Researcher: The target is a VOC domain-containing protein, possibly just one domain of it. The site combines strands, nearby loops and a helix, and the binder is a nanobody.

Target: MTSRFTELTIDCHDPERLAAFWCQVLDFKVIDRSEGKVEIGSWVPTVEDVRARQMPPTLLFVQVPEGKTVKNRLHLDVSPIDGSTEDEVTRLLGLGATKTDVGQGSDRNWVVMADPEGNEFDVLRTLAPQT

Starting nanobody: EVQLVESGGGLVQPGGSLRLSCAASGGTIEIRIMGWFRQAPGKEREFVAAIDLKDGSTAYADSVKGRFTISADNSKNTAYLQMNSLKPEDTAVYYCAKISGSHASDWGQGTLVTVSS

Predicted complex (target, then binder):
């Protein structure tokens, strides 16, 4: 027996704002809305996806009253598709992300950032050579 | 919040037919996929059928293919399950669900279908 990784839930103050940011980061689309919740994914699920054993997970942004006070213990790692890490960092700063230091040290090959609500995430180096 | 209300359950003889309805209402409703699930006494809830309300595509559990047909009326936010050639093993509480992206996000209270002589 096994489980499917169905979705990652992200508690936040403003699901619409955070979902819009992450749609621009990931080229995802909003696939569902309900009271206090916005779900985004890389595709609109089909009827066959309801029964799939594995599929790309979605992100679900859920409104909560609590604020963030300490570093998150889970964070997303993203990889540039179309450019360098520095190009992606520049793009993400323009979308409302910030650079942050959460004790990761120096001399790393990735950049730690925070989304508009302060959730930490990494921008990795691509593993494939660019042309 | 979305509310789902099932109807159409009842007692029927083997070989008979029933048509279940699931009406969605409440709040701001964005429903793309609706599904039917069922739970027999002492068993786990299992998938029966799903329909995409925008393009009409469907999927069925192997156990009901050829006997059950899911359909929808988009103007009423309603899904239907036509159940033909019913068997005693189809006896269960049938639940309607809204499929939100990758999971069932909202469930109805269920409607009982009993197939017995």
């Amino acid at each position: 027996m096994t489980s499917r990784f169905t979705e990652l839930t992200i508690d936040c103050h403003d699901p619409e704002r955070l979902a819009a940011f992450w749609c621009q980061v990931l080229d995802f689309k909003v696939i569902d809305r309900s009271e206090g919740k916005v779900e985004i994914g890389s595709w609109v699920p089909t009827v066959e996806d309801v029964r799939a054993r594995q599929m790309p997970p979605t992100l679900l942004f859920v409104q909560v009253p609590e604020g963030k006070t300490v570093k998150n213990r889970l964070h997303l790692d993203v990889s540039p598709i179309d450019g360098s890490t520095e190009d992606e960092v520049t793009r993400l700063l323009g979308l409302g992300a910030t650079k942050t230091d959460v004790g990761q040290g120096s001399d790393r090959n990735w950049v730690v950032m925070a989304d508009p609500e302060g959730n930490e995430f990494d921008v990795l180096r691509t593993l494939a050579p660019q042309t | 919040e979305v509310q789902l209300v099932e109807s159409g359950g009842g007692l029927v003889q083997p070989g008979g037919s029933l048509r279940l309805s699931c009406a969605a209402s409440g709040g701001t409703i964005e429903i793309r996929i609706m599904g039917w699930f069922r739970q027999a006494p002492g068993k786990e809830r299992e998938f029966v059928a799903a329909i995409d309300l925008k393009d009409g595509s469907t999927a069925y559990a192997d156990s009901v293919k050829g006997r059950f047909t899911i359909s929808a009326d988009n103007s009423k936010n309603t899904a239907y399950l036509q159940m033909n050639s019913l068997k005693p093993e189809d006896t269960a509480v049938y639940y309607c669900a809204k499929i939100s992206g990758s999971h069932a996000s909202d469930w109805g209270q269920g409607t009982l279908v009993t197939v017995s002589s």

Modeller: All structures and outcomes here are computed predictions, untested by experiment. Numbering runs sequentially along each chain, without an antibody scheme.

Researcher: Is I33Y, in CDR1, a favourable mutation?

Modeller: No, it is predicted to be strongly unfavourable. Binder Ile33 rests against target Thr46 and Val47, where a loop meets the helix. With tyrosine, no reliable pose emerges, perhaps because the ring fits that surface poorly.

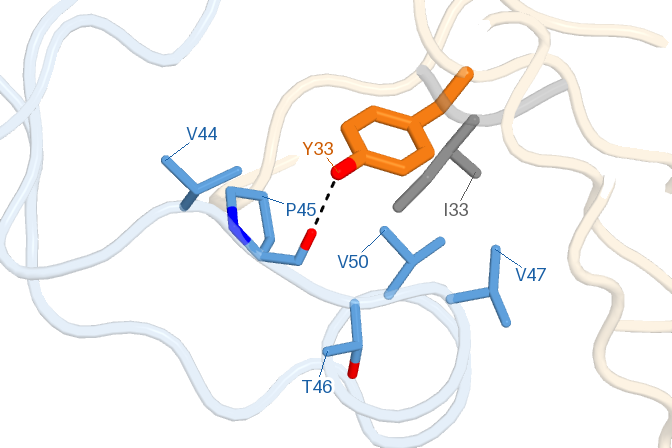
I33Y beside target Thr46 and Val47, with the old side chain gray, the new one orange and target residues blue. The close-ups each come from a single predicted structure, whose polar contacts are dashed; the text counts only contacts that most of the models share.

Researcher: What is the expected effect of H103R, in CDR3?

Modeller: It should greatly enhance binding, and this mutant becomes the reference, the design we build on and compare against. Histidine only grazes target Thr6, Glu7 and Glu39, whereas arginine forms a salt bridge with Glu7. Its reach and positive charge probably suit these acidic strands. Binder Ser102 also gains a backbone hydrogen bond to target Glu39, while binder Ser100 loses its bond to target Asp32.

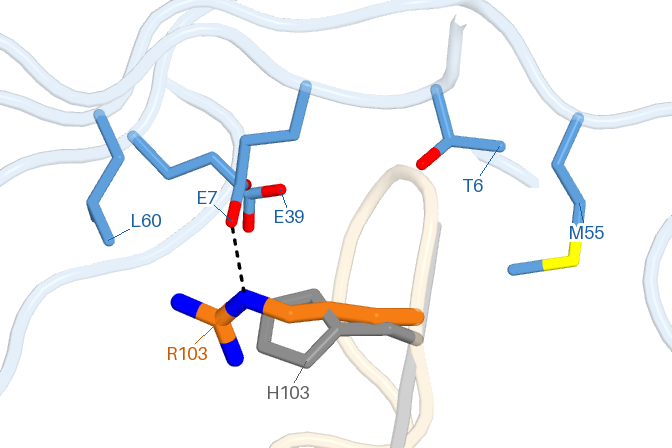
H103R with target Thr6, Glu7 and Glu39.

Researcher: Should I worry that I33V+S102T might wreck binding?

Modeller: Yes, binding is predicted to worsen sharply. In the reference, Ile33 touches target Thr46, Val47 and Val50, and Ser102 hydrogen-bonds to target Thr6, Glu39 and Thr58. Both mutations look conservative, yet the mutant has no dependable pose, and neither can be blamed alone.

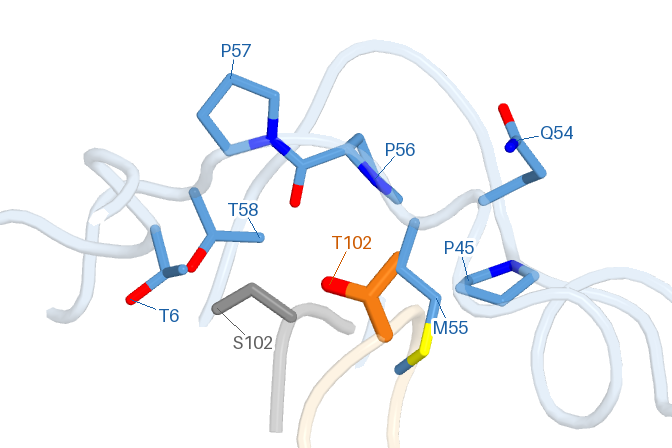
S102T laid onto the reference pose, near target Thr6, Met55 and Thr58.

Researcher: Is S102G favourable?

Modeller: No, it is modelled as unfavourable. Serine's bonds to target Thr6, Glu39 and Thr58 give way to a backbone bond to target Arg4, and binder Gly101 also lets go of Glu39. The hydroxyl probably helps position the loop.

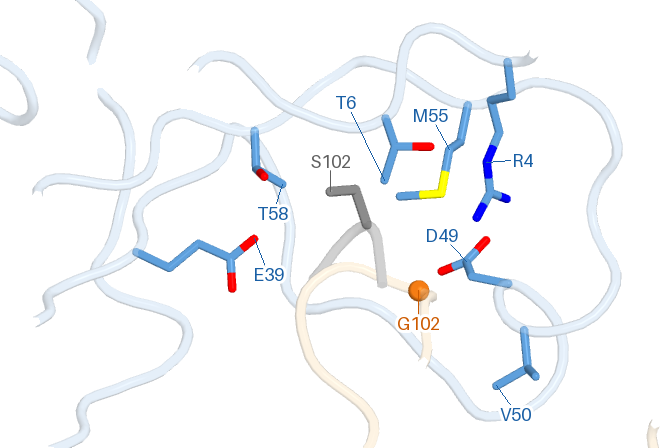
S102G with target Arg4, Thr6, Glu39 and Thr58.

Researcher: What should R103F do?

Modeller: It is expected to diminish binding. Phenylalanine lies against target Arg53 but cannot keep the salt bridge to target Glu7, and binder Ser102 loses its bond to target Thr58. Bulk seems a poor substitute for charge here.

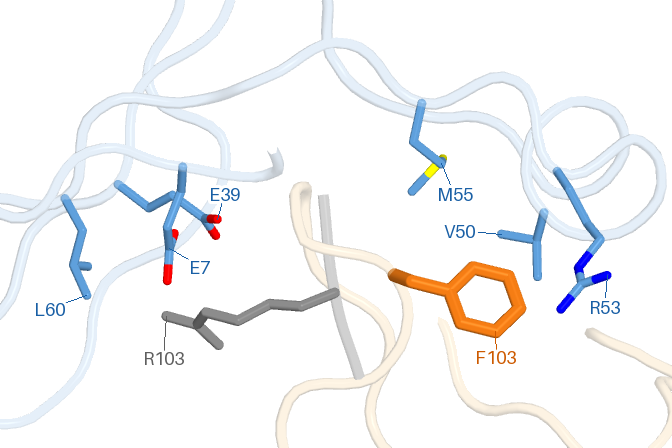
R103F with target Glu7 and Arg53.

Researcher: Is I33R cause for concern?

Modeller: Yes, predicted binding is far worse, with no trustworthy pose. A long, charged side chain presumably suits target Val47 and Val50 less well than hydrophobic isoleucine does.

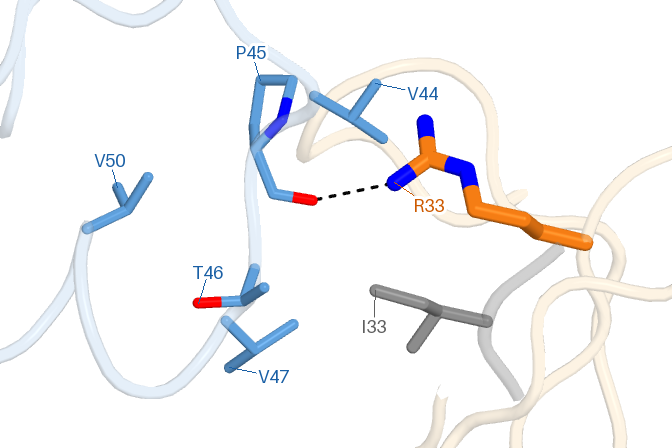
I33R with target Thr46, Val47 and Val50.

Researcher: Would S100R+G101E be a favourable change in CDR3?

Modeller: No, the prediction is strongly unfavourable. In the reference, Ser100 touches target Asp32, and both Ser100 and the Gly101 backbone hydrogen-bond to target Glu39. The mutant cannot be placed with confidence. Crowding, or repulsion of the new glutamate by those acids, could be responsible.

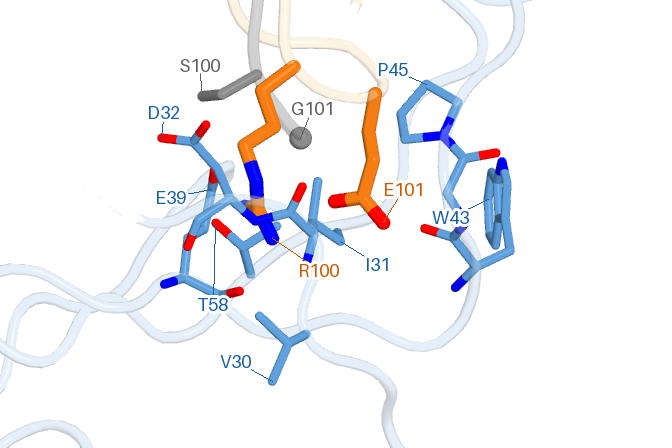
S100R+G101E laid onto the reference pose, near target Asp32 and Glu39.

Researcher: What effect is expected from T28Y+S100H?

Modeller: It should weaken binding. Binder position 28, in CDR1, makes no lasting contact either way. His100 keeps serine's contacts and adds packing against target Ile31 and Glu39, while binder Arg103 gains a salt bridge to Glu39. However, binder Gly101 and Ser102 lose their backbone bonds to that glutamate, and binder Ala59 leaves target Arg51. Those losses may outweigh the gains.

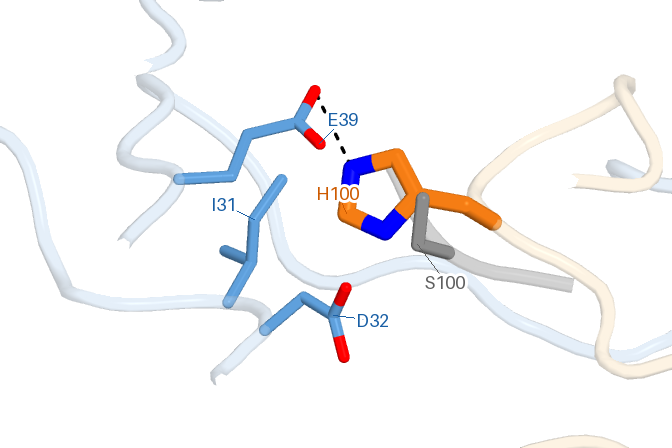
S100H with target Ile31, Asp32 and Glu39.

Researcher: Should I be worried about S102H?

Modeller: Yes, binding is predicted to fall steeply. Histidine keeps a bond to the target's Thr6 backbone and reaches its Arg4 and Met55, but gives up its Glu39 and Thr58. Binder Glu1 also comes near target Glu35, a like charge. The ring apparently cannot reproduce serine's bonding.

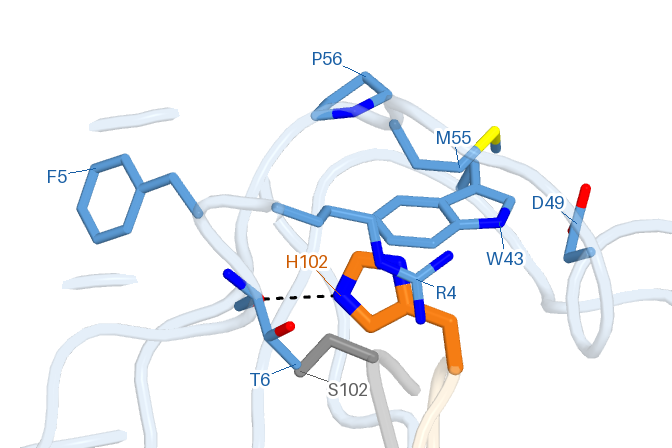
S102H with target Arg4, Thr6 and Met55.

Researcher: Is D52N+S100G favourable?

Modeller: Yes, it is predicted to be favourable, and it becomes the reference, retaining H103R. Binder position 52, in CDR2, loses its charge but only brushes target Val47 before and after. Gly100 gives up serine's bond to target Glu39 and its packing against target Asp32, while binder Arg32 gains a hydrogen bond to the target's Pro45 backbone. Glycine may let the loop settle better, but neither mutation can take the credit alone.

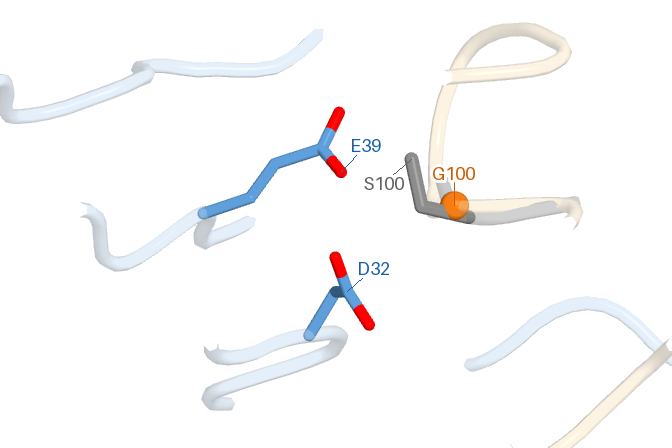
S100G with target Asp32 and Glu39.

Researcher: What should I expect from G101T+S102F?

Modeller: Greatly diminished binding is predicted. Thr101 touches target Glu39 without glycine's backbone bond. Phe102 meets target Met55 but lacks the bonds serine now makes to target Glu7, Glu39 and Thr58. Binder Arg32 also loses its bond to target Pro45. Packing seems not to repay the missing hydrogen bonds.

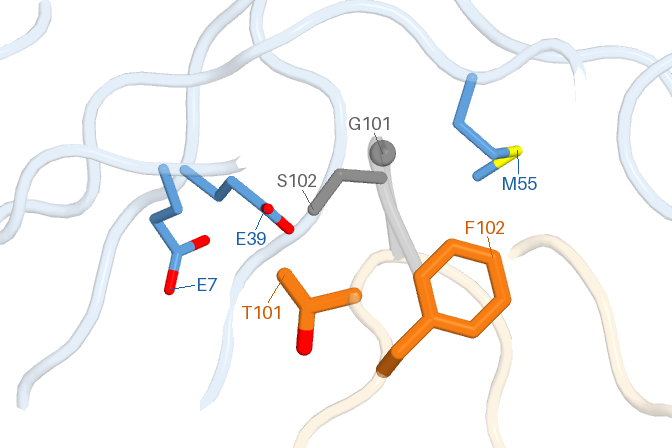
G101T+S102F near target Glu7, Glu39 and Met55, with the old binder laid onto the new pose.

Researcher: Could I33N+N52H damage binding?

Modeller: Yes, it is predicted to do so severely, leaving no convincing pose. Binder Ile33 sits against target Thr46 and Val47, while binder Asn52 hardly reaches Val47. That makes the polar replacement of isoleucine the likelier cause, though histidine may contribute.

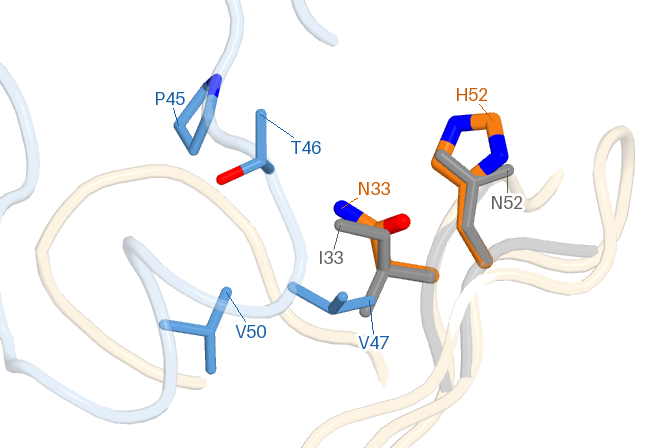
I33N+N52H laid onto the reference pose, near target Thr46 and Val47.

Researcher: Does G101S favour binding?

Modeller: No, it is modelled as very unfavourable. Glycine's backbone bond to target Glu39 disappears, and serine finds no stable contact. Binder Ser102 loses its backbone bond to Glu39 and its hold on target Thr58, while binder Arg103 approaches the positive target Lys37. Even a small side chain seems to displace this loop.

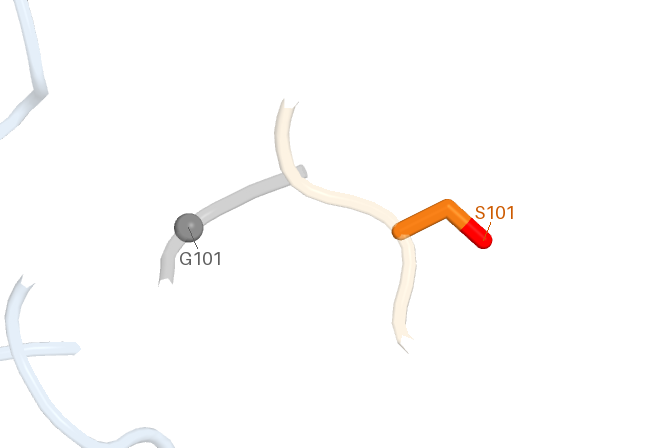
G101S with the old binder laid onto the new pose and no target residue close enough to draw.

Researcher: What is the expected effect of A59V+S102H?

Modeller: Binding should diminish greatly. In CDR2, Val59 keeps alanine's contact with target Val47 but loses target Arg51. His102 bonds to the target backbone at Thr6 and Pro56 and adds packing, but forfeits serine's bonds to target Glu7, Glu39 and Thr58. Among other shifts, binder Glu1 again nears target Glu35. S102H alone fares badly on the earlier reference, so valine's role is unclear.

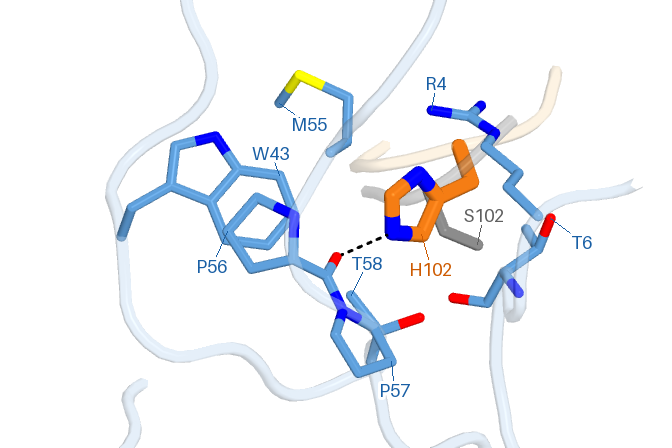
S102H with target Thr6, Trp43, Met55, Pro56 and Thr58.

Researcher: Should R32Y, in CDR1, worry me?

Modeller: Yes, binding is predicted to be much worse. Arginine lies along target Val44 and Pro45 and bonds to the Pro45 backbone; tyrosine keeps only the Val44 contact. Binder Ser102 also loses side-chain bonds to target Glu39 and Thr58, suggesting that arginine steadies the wider interface.

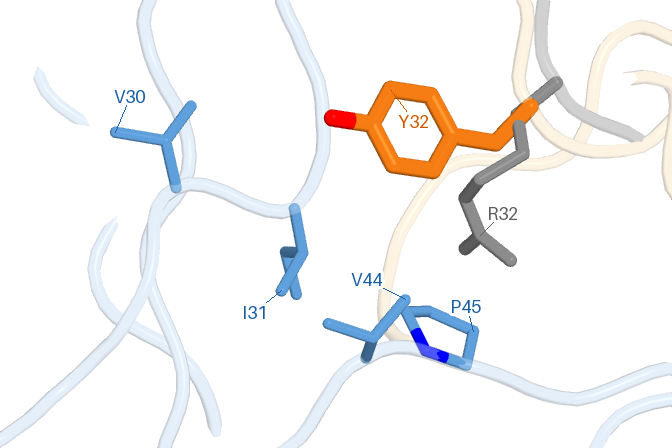
R32Y with target Val44 and Pro45.

Researcher: Is I99R, in CDR3, favourable?

Modeller: No, it is predicted to be highly unfavourable. Isoleucine rests on target Val50, whereas arginine reaches target Ile31, Pro45 and Met55 and forms salt bridges with target Asp32 and Glu39. Meanwhile binder Lys98, Gly101 and Arg32 lose their bonds to target Asp32, Glu39 and Pro45, respectively. The new charge probably competes for partners already in use.

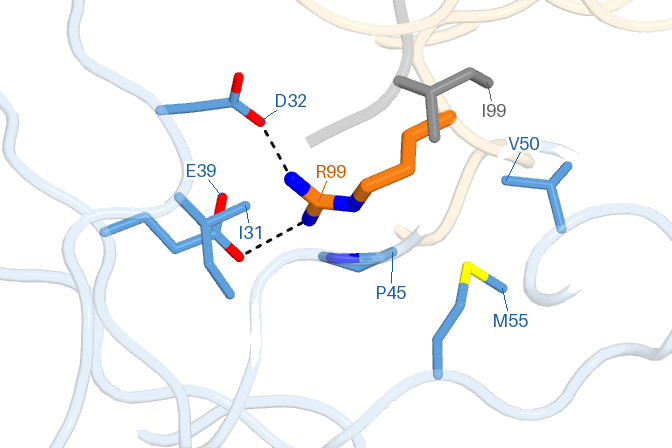
I99R with target Asp32, Glu39 and Val50.

Researcher: Which design is best overall?

Modeller: The one carrying D52N+S100G+H103R. It is predicted to bind far better than the start, with moderate confidence in its interface.

Final nanobody: EVQLVESGGGLVQPGGSLRLSCAASGGTIEIRIMGWFRQAPGKEREFVAAINLKDGSTAYADSVKGRFTISADNSKNTAYLQMNSLKPEDTAVYYCAKIGGSRASDWGQGTLVTVSS

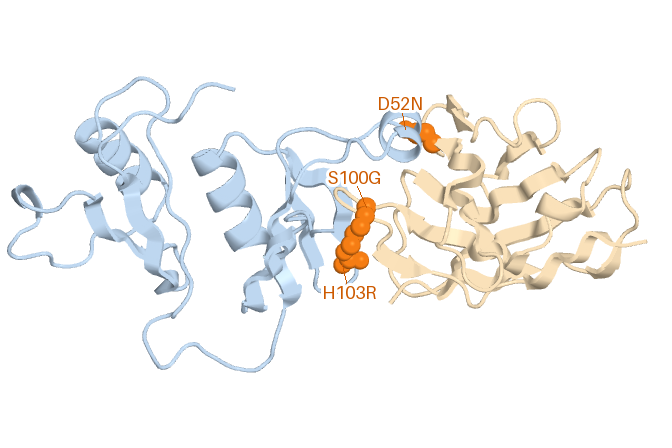
The final complex, with the target pale blue, the binder pale orange and D52N+S100G+H103R as orange spheres.

Researcher: What does this target want from a binder?

Modeller: The predictions favour hydrophobic packing around the target's helix at Val47 and Val50, supplied by binder Ile33 and Ile99, with Phe47, Ala50 and Ala59 alongside. They favour binder Arg32 against the target's Pro45 backbone, and positive charge facing its acids: binder Arg103 at target Glu7, and probably binder Lys98, never varied, at target Asp32. Between those charges, CDR3 does best with small residues: Gly101 for its backbone bond, Ser102 for its hydroxyl, and Gly100, supported only together with Asn52.

They disfavour aromatic or charged replacements for binder Ile33, a side chain at 101, replacing Ser102, and extra contacts, even salt bridges, that come at the cost of CDR3's backbone bonds to target Glu39.